# Minibinder design against a Nif11 domain-containing protein

The target is a Nif11 domain-containing protein from Cyanophyceae.

Target sequence: MSNHSGSRMLSEVITMLRREHCFEHLDKEKQQNLIEEIVHLAGYKYDCNSGEILEEHAEYFEICYCCLAKTSDLESGLCIECR

Starting binder sequence: MPDLTEAERRARRLREYAALAAEQPGLDGLLLVVEALALAVAREEGSEEAMRRIRRVFRRVAERWAREHRRMNPEVAQ

Predicted structure:
Amino acid sequence: MSNHSGSRMLSEVITMLRREHCFEHLDKEKQQNLIEEIVHLAGYKYDCNSGEILEEHAEYFEICYCCLAKTSDLESGLCIECR
Amino acid sequence: MPDLTEAERRARRLREYAALAAEQPGLDGLLLVVEALALAVAREEGSEEAMRRIRRVFRRVAERWAREHRRMNPEVAQ
Repeated sequence: MSNHSGSRMLSEVITMLRREHCFEHLDKEKQQNLIEEIVHLAGYKYDCNSGEILEEHAEYFEICYCCLAKTSDLESGLCIECR
Repeated sequence: MPDLTEAERRARRLREYAALAAEQPGLDGLLLVVEALALAVAREEGSEEAMRRIRRVFRRVAERWAREHRRMNPEVAQ
């Protein structure tokens, strides 16, 4: 069972942060670390689903939304191992 | 013995606030935690512009969230 409304809301919040350039001060690795921390806490404390949060953002952050691998080699948000 | 910079001290306080906010259940707690973490990282980088942008986004999120609560629970909105 998973918190779909929390996951969808957080995905929308990330969209708003991207549109307002709220990640521009961070290099890619720092962006990835922040997103990973957010997603881990959302899953652990609030029962959110990381794939649902990240599917629309995977290519932007270069994180596979299925396994959370940090890679620029993504296709539709999925790394080689998850396609 | 290296001392934390002022920015690092403020960022640590934001992360401590995020830990306390995580004790609040539901979407309100989640939003507070996410905002605190984003601000902490922006503070660590010393980017006041990022701080302003992040705060602006979360004000808009809070306004939208308050509107959704009024729509779903009109008796509470007075």

All structures and binding effects described here are predicted by computation; none is measured.

## Helix 1, the first loop and helix 2

G29D+L37F is expected to hurt greatly relative to the starting design. In binder helix 2, G29 makes a backbone hydrogen bond to target Y46, whereas D29 only rests against it. L37 lies against target E37, but the bulkier F37 merely grazes target L34 and E37. Binder R15 and Q24 also lose polar contacts. Either mutation could be responsible, and the starting design remains the incumbent.

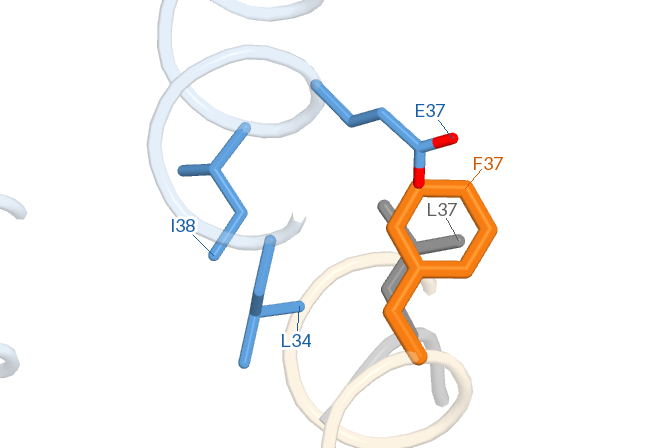
L37F near target L34, E37 and I38, with the old side chain gray, the new one orange and target residues blue. Only one of the repeated predictions is pictured each time, with dashes for its possible hydrogen bonds; a bond that most other predictions lack is treated as absent in the text.

Q24H is predicted to boost binding and is carried forward. This binder loop position keeps its backbone hydrogen bond to target Y46. Farther off, binder R10 gains a hydrogen bond and packing with target N33 and a salt bridge to target E36, while binder R15 loses its salt bridge and L30 its backbone hydrogen bond. The benefit may therefore be indirect, through how helix 1 sits.

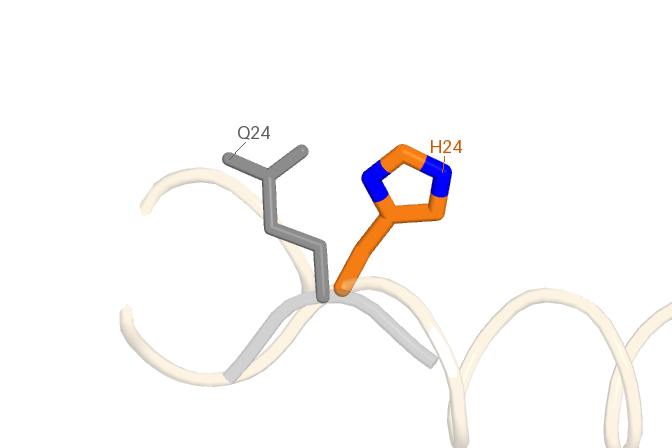
Q24H, with no target residue near enough to be drawn.

A21Y+W65G comes out behind the new incumbent in the prediction. In helix 1, Y21 touches the same target residues as alanine, K45 and Y46, so the ring finds no new partner. In helix 3, glycine gives up the tryptophan's contact with target M9 and may loosen the helix. Binder R10 also loses its recently gained contacts.

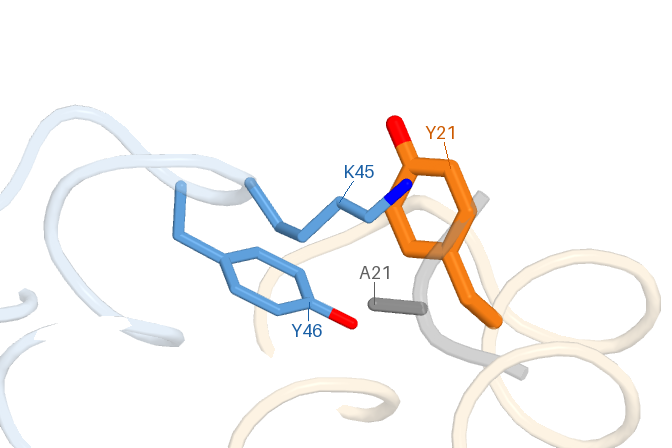
A21Y beside target K45 and Y46.

A22R+A38V is predicted to make little difference and is not kept. At the end of helix 1, R22 brings a positive charge close to target K45, while V38 in helix 2 fits against target L34 more fully than alanine. Repulsion and packing might cancel, or both might be minor.

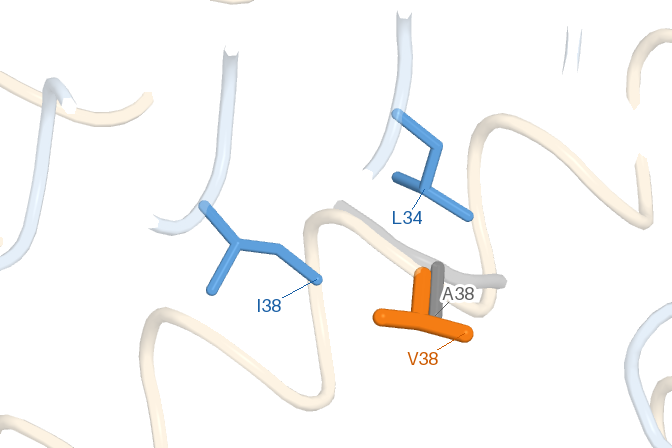
A38V next to target L34 and I38.

## Helix 3, the two loops and their flanks

The calculation strongly disfavors E45L+R64K. In the incumbent, E45 of helix 2 lies against target H25 and L26 and forms a salt bridge with target K30, while R64 of helix 3 pairs with target E12. Leucine removes one charge, and lysine keeps the other with a different geometry. The variant cannot be placed reliably, so the lost charge is only a plausible cause.

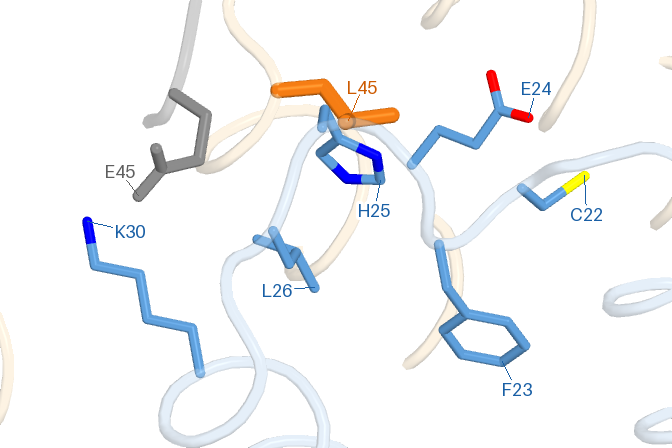
E45L laid onto the earlier design's pose, near target H25, L26 and K30.

R13K+V57N is predicted to diminish binding sharply, and no dependable binding mode emerges. Binder R13 in helix 1 normally pairs with target E37, and V57 in helix 3 sits against target M16, L17 and E20. A polar amide may suit that largely hydrophobic patch poorly, although the lysine's share is unknown.

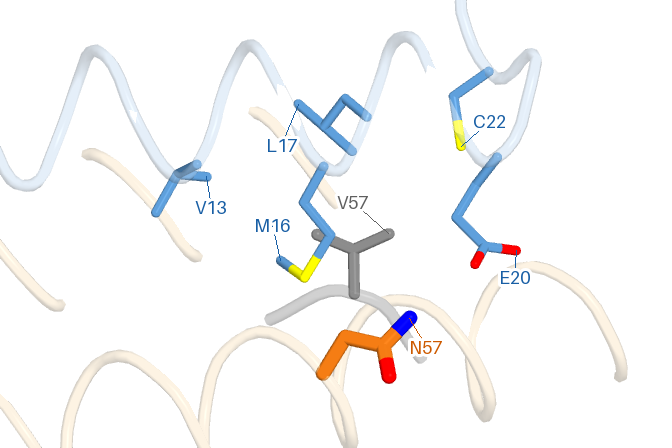
V57N among target V13, M16, L17, E20 and C22.

P25F is expected to hurt. The binder's loop proline only brushes target Y46, and phenylalanine finds no lasting contact. Binder A19 and A22 gain contacts around target K45 and Y46, but binder R10 lets go of target N33 and E36. Removing the rigid proline may shift helix 1.

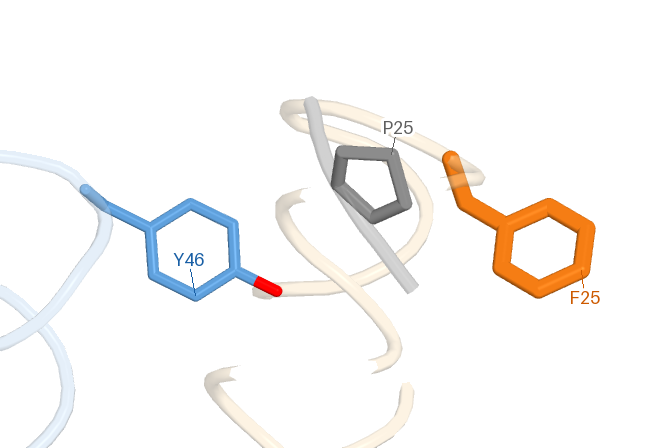
P25F near target Y46.

A21W+G29Y is disfavored by the calculation. Binder W21 extends its contacts to target L41, but binder Y29 loses glycine's backbone hydrogen bond to target Y46. Binder G26 picks up such a bond, while R10 separates from target N33. Two large rings may be hard to accommodate in this corner.

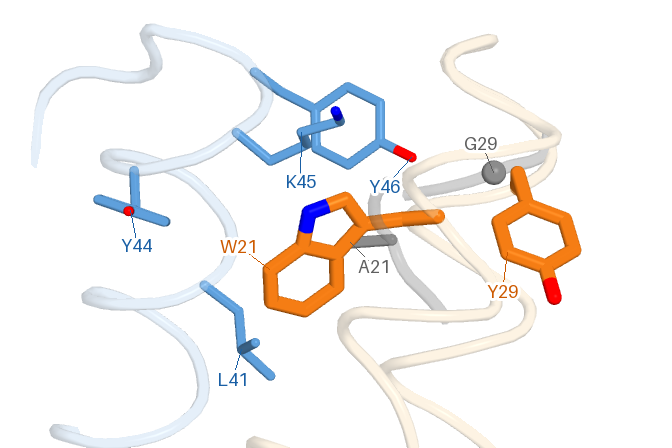
A21W+G29Y with target L41, Y44, K45 and Y46.

S47Y+I54Y is predicted to be very harmful. Binder S47, in the second loop, ordinarily rests on target H25, and I54 in helix 3 on target C22. The tyrosines may overcrowd these sites, but there is no trustworthy model of the complex to confirm it.

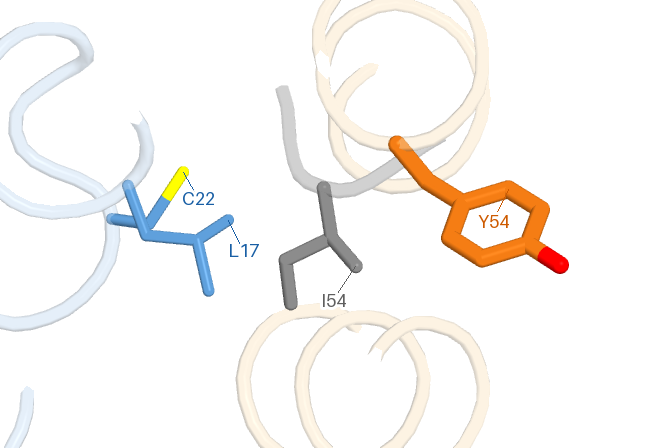
I54Y beside target L17 and C22.

## Along the target helix from L34 to Y46

A38V alone is predicted to be harmless but no improvement, so the incumbent stands. Binder V38 reaches target L34 and I38, where alanine hardly makes contact. Extra hydrophobic packing here apparently adds little, which suggests that A22R is also close to neutral in the earlier pair.

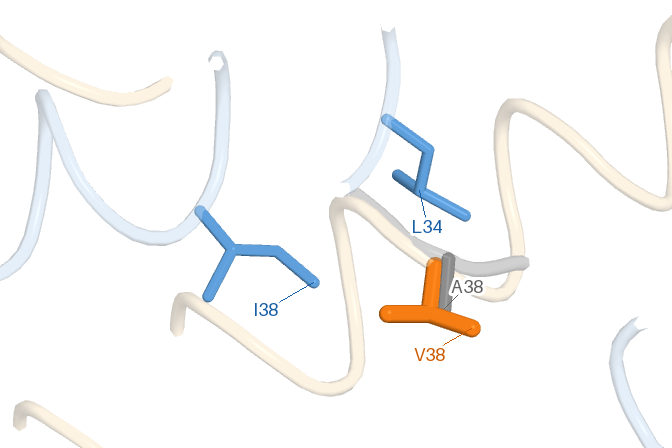
A38V with target L34 and I38.

A18V comes out far behind in the prediction. Binder A18 in helix 1 only skims target L41 and K45, yet with valine the binder has no well-defined position on the target. Such light contacts do not explain the result. A branched side chain may fit poorly or destabilize the helix.

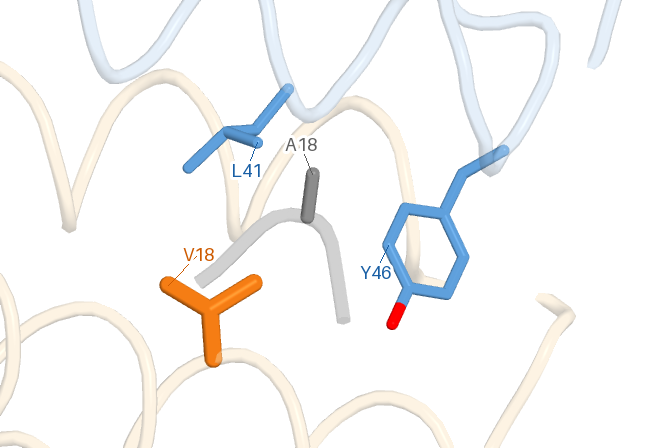
A18V laid onto the earlier design's pose, near target L41 and Y46.

G29N+L30F is expected to hurt badly. Binder N29 loses the backbone hydrogen bond to target Y46. Binder F30 gains one and still touches target A42 and Y46, but trades target G6 and M9 for L10. Every replacement of G29 thus loses the same bond, though each comes with a second mutation.

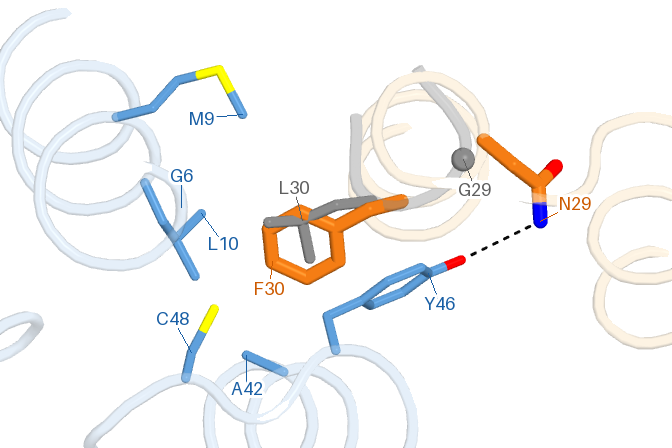
G29N+L30F among target G6, M9, L10, A42, Y46 and C48.

## The polar edges and the target's first helix

R53Q leaves predicted binding about the same and is not adopted. In helix 3, R53 lies against target H21, hydrogen-bonds to its backbone and forms a salt bridge with target E24. Glutamine gives all this up and just grazes target E20 and C22. Those polar contacts may be worth little because water competes for them.

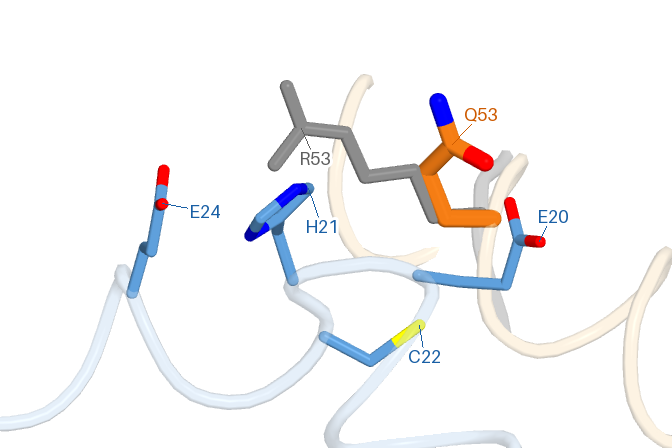
R53Q near target E20, H21, C22 and E24.

A22D+L27D is favored by the calculation, and both mutations join Q24H in the incumbent. Binder D22 turns a marginal contact with target K45 into a salt bridge. At the start of helix 2, D27 keeps leucine's contact with target M9 and adds hydrogen bonds to target N3 and S5. Both carboxylates find suitable partners, and neither can be credited alone.

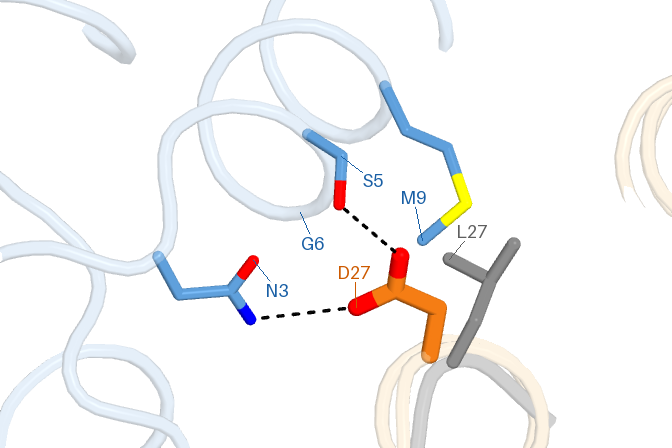
L27D with target N3, S5, G6 and M9.

R13L+F58M is predicted to diminish binding relative to this incumbent. Binder L13 still touches target E37 but cannot form arginine's salt bridge. In helix 3, M58 keeps target V13 but loses L17, which the aromatic ring also covers. Binder R10 loses its hydrogen bonds to target N33 as well, and any of these losses may contribute.

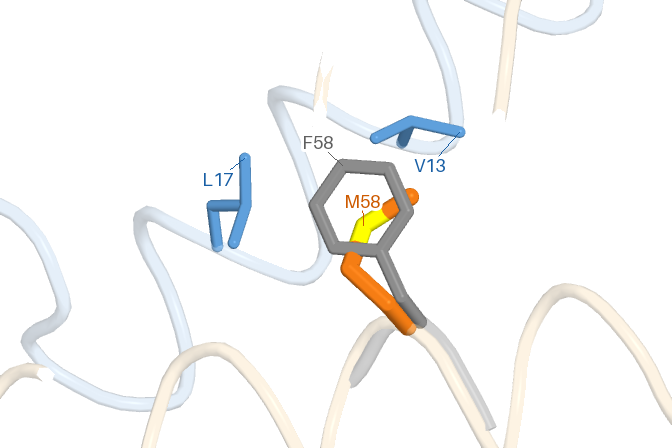
F58M beside target V13 and L17.

V57A comes out level in the prediction, and valine stays. Binder A57 still contacts target M16, L17 and E20, so a smaller nonpolar side chain seems sufficient. Elsewhere, binder A18 settles against target K45 and binder R64 loses its salt bridge to target E12.

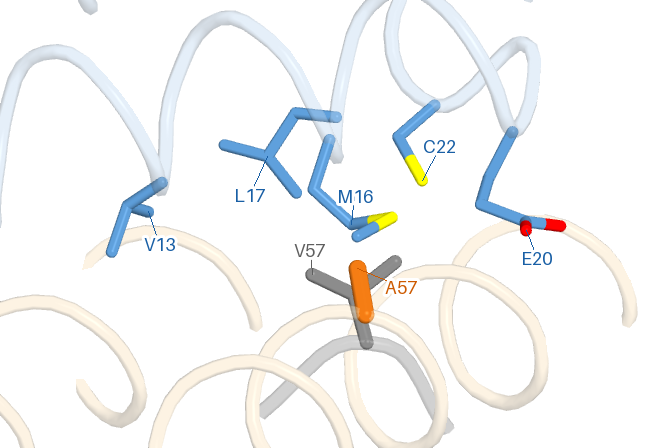
V57A among target V13, M16, L17, E20 and C22.

H24V+S47L is strongly disfavored by the calculation. It alters both binder loops, where H24 makes a backbone hydrogen bond to target Y46 and S47 touches target H25. Branched hydrophobic residues may distort these turns, but the modelled complex is too uncertain to tell.

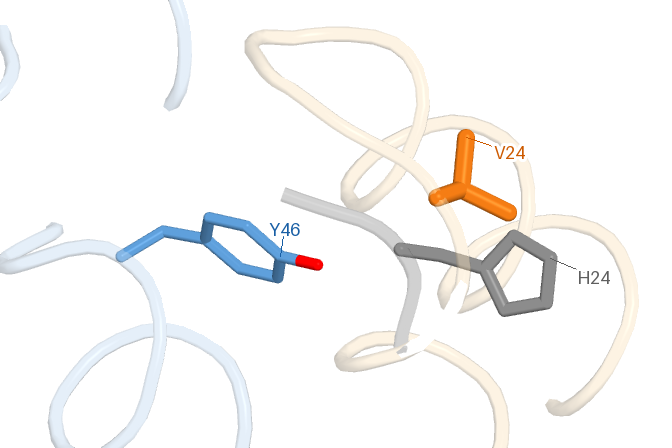
H24V near target Y46.

R53V+F58H is predicted to be severely harmful, with no reliable placement of the binder. Valine cannot make arginine's polar contacts with target H21 and E24, and histidine puts a polar ring where F58 covers target V13 and L17. The tolerance of R53Q casts suspicion on F58H, although valine is also a poorer helix former than glutamine.

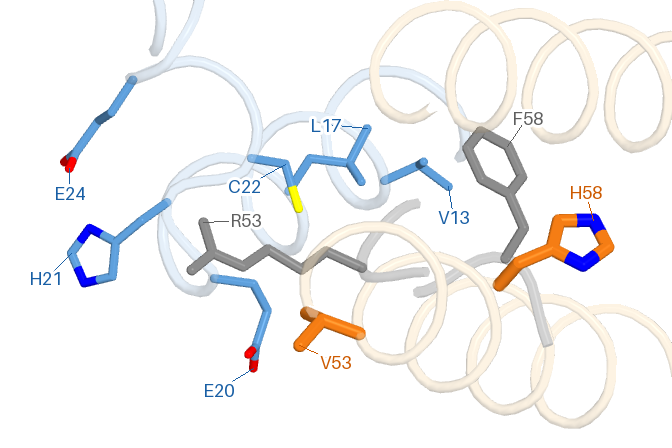
R53V+F58H with target V13, L17, E20, H21, C22 and E24.

## The whole interface

The best design carries A22D+Q24H+L27D and comes out far ahead of the start in the prediction, with a confidently modelled interface.

Final binder sequence: MPDLTEAERRARRLREYAALADEHPGDDGLLLVVEALALAVAREEGSEEAMRRIRRVFRRVAERWAREHRRMNPEVAQ

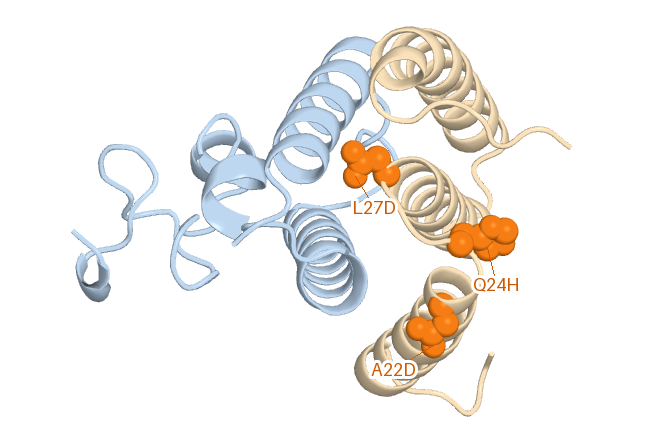
The final complex, with the target pale blue, the binder pale orange and side chains that differ from the start as orange spheres.

The predictions favor a hydrophobic center on two binder helices. In helix 2, L30, L31, V34 and L37 cover target M9, L10, I38, A42 and Y46. In helix 3, I54, V57, F58, V61 and W65 cover target M9, V13, M16, L17 and C22. Phenylalanine appears preferable at binder position 58, while positions 38 and 57 accept either alanine or valine.

Around this center, the favored design has complementary polar groups: binder R10 and R13 toward target N33, E36 and E37, binder D22 and E45 toward target K45 and K30, and binder D27 toward target N3 and S5. Binder H24 and G29 hold target Y46 through backbone hydrogen bonds. The salt bridges of binder R53 and R64 seem dispensable.

The predictions argue against valine at binder position 18 and phenylalanine at 25. Less certainly, because the evidence comes from paired mutations, they also argue against enlarging binder A21, G29 or S47, putting aromatic rings at 30, 37 or 54, removing W65 or the charges at 13 and 45, and placing polar side chains at 57 or 58.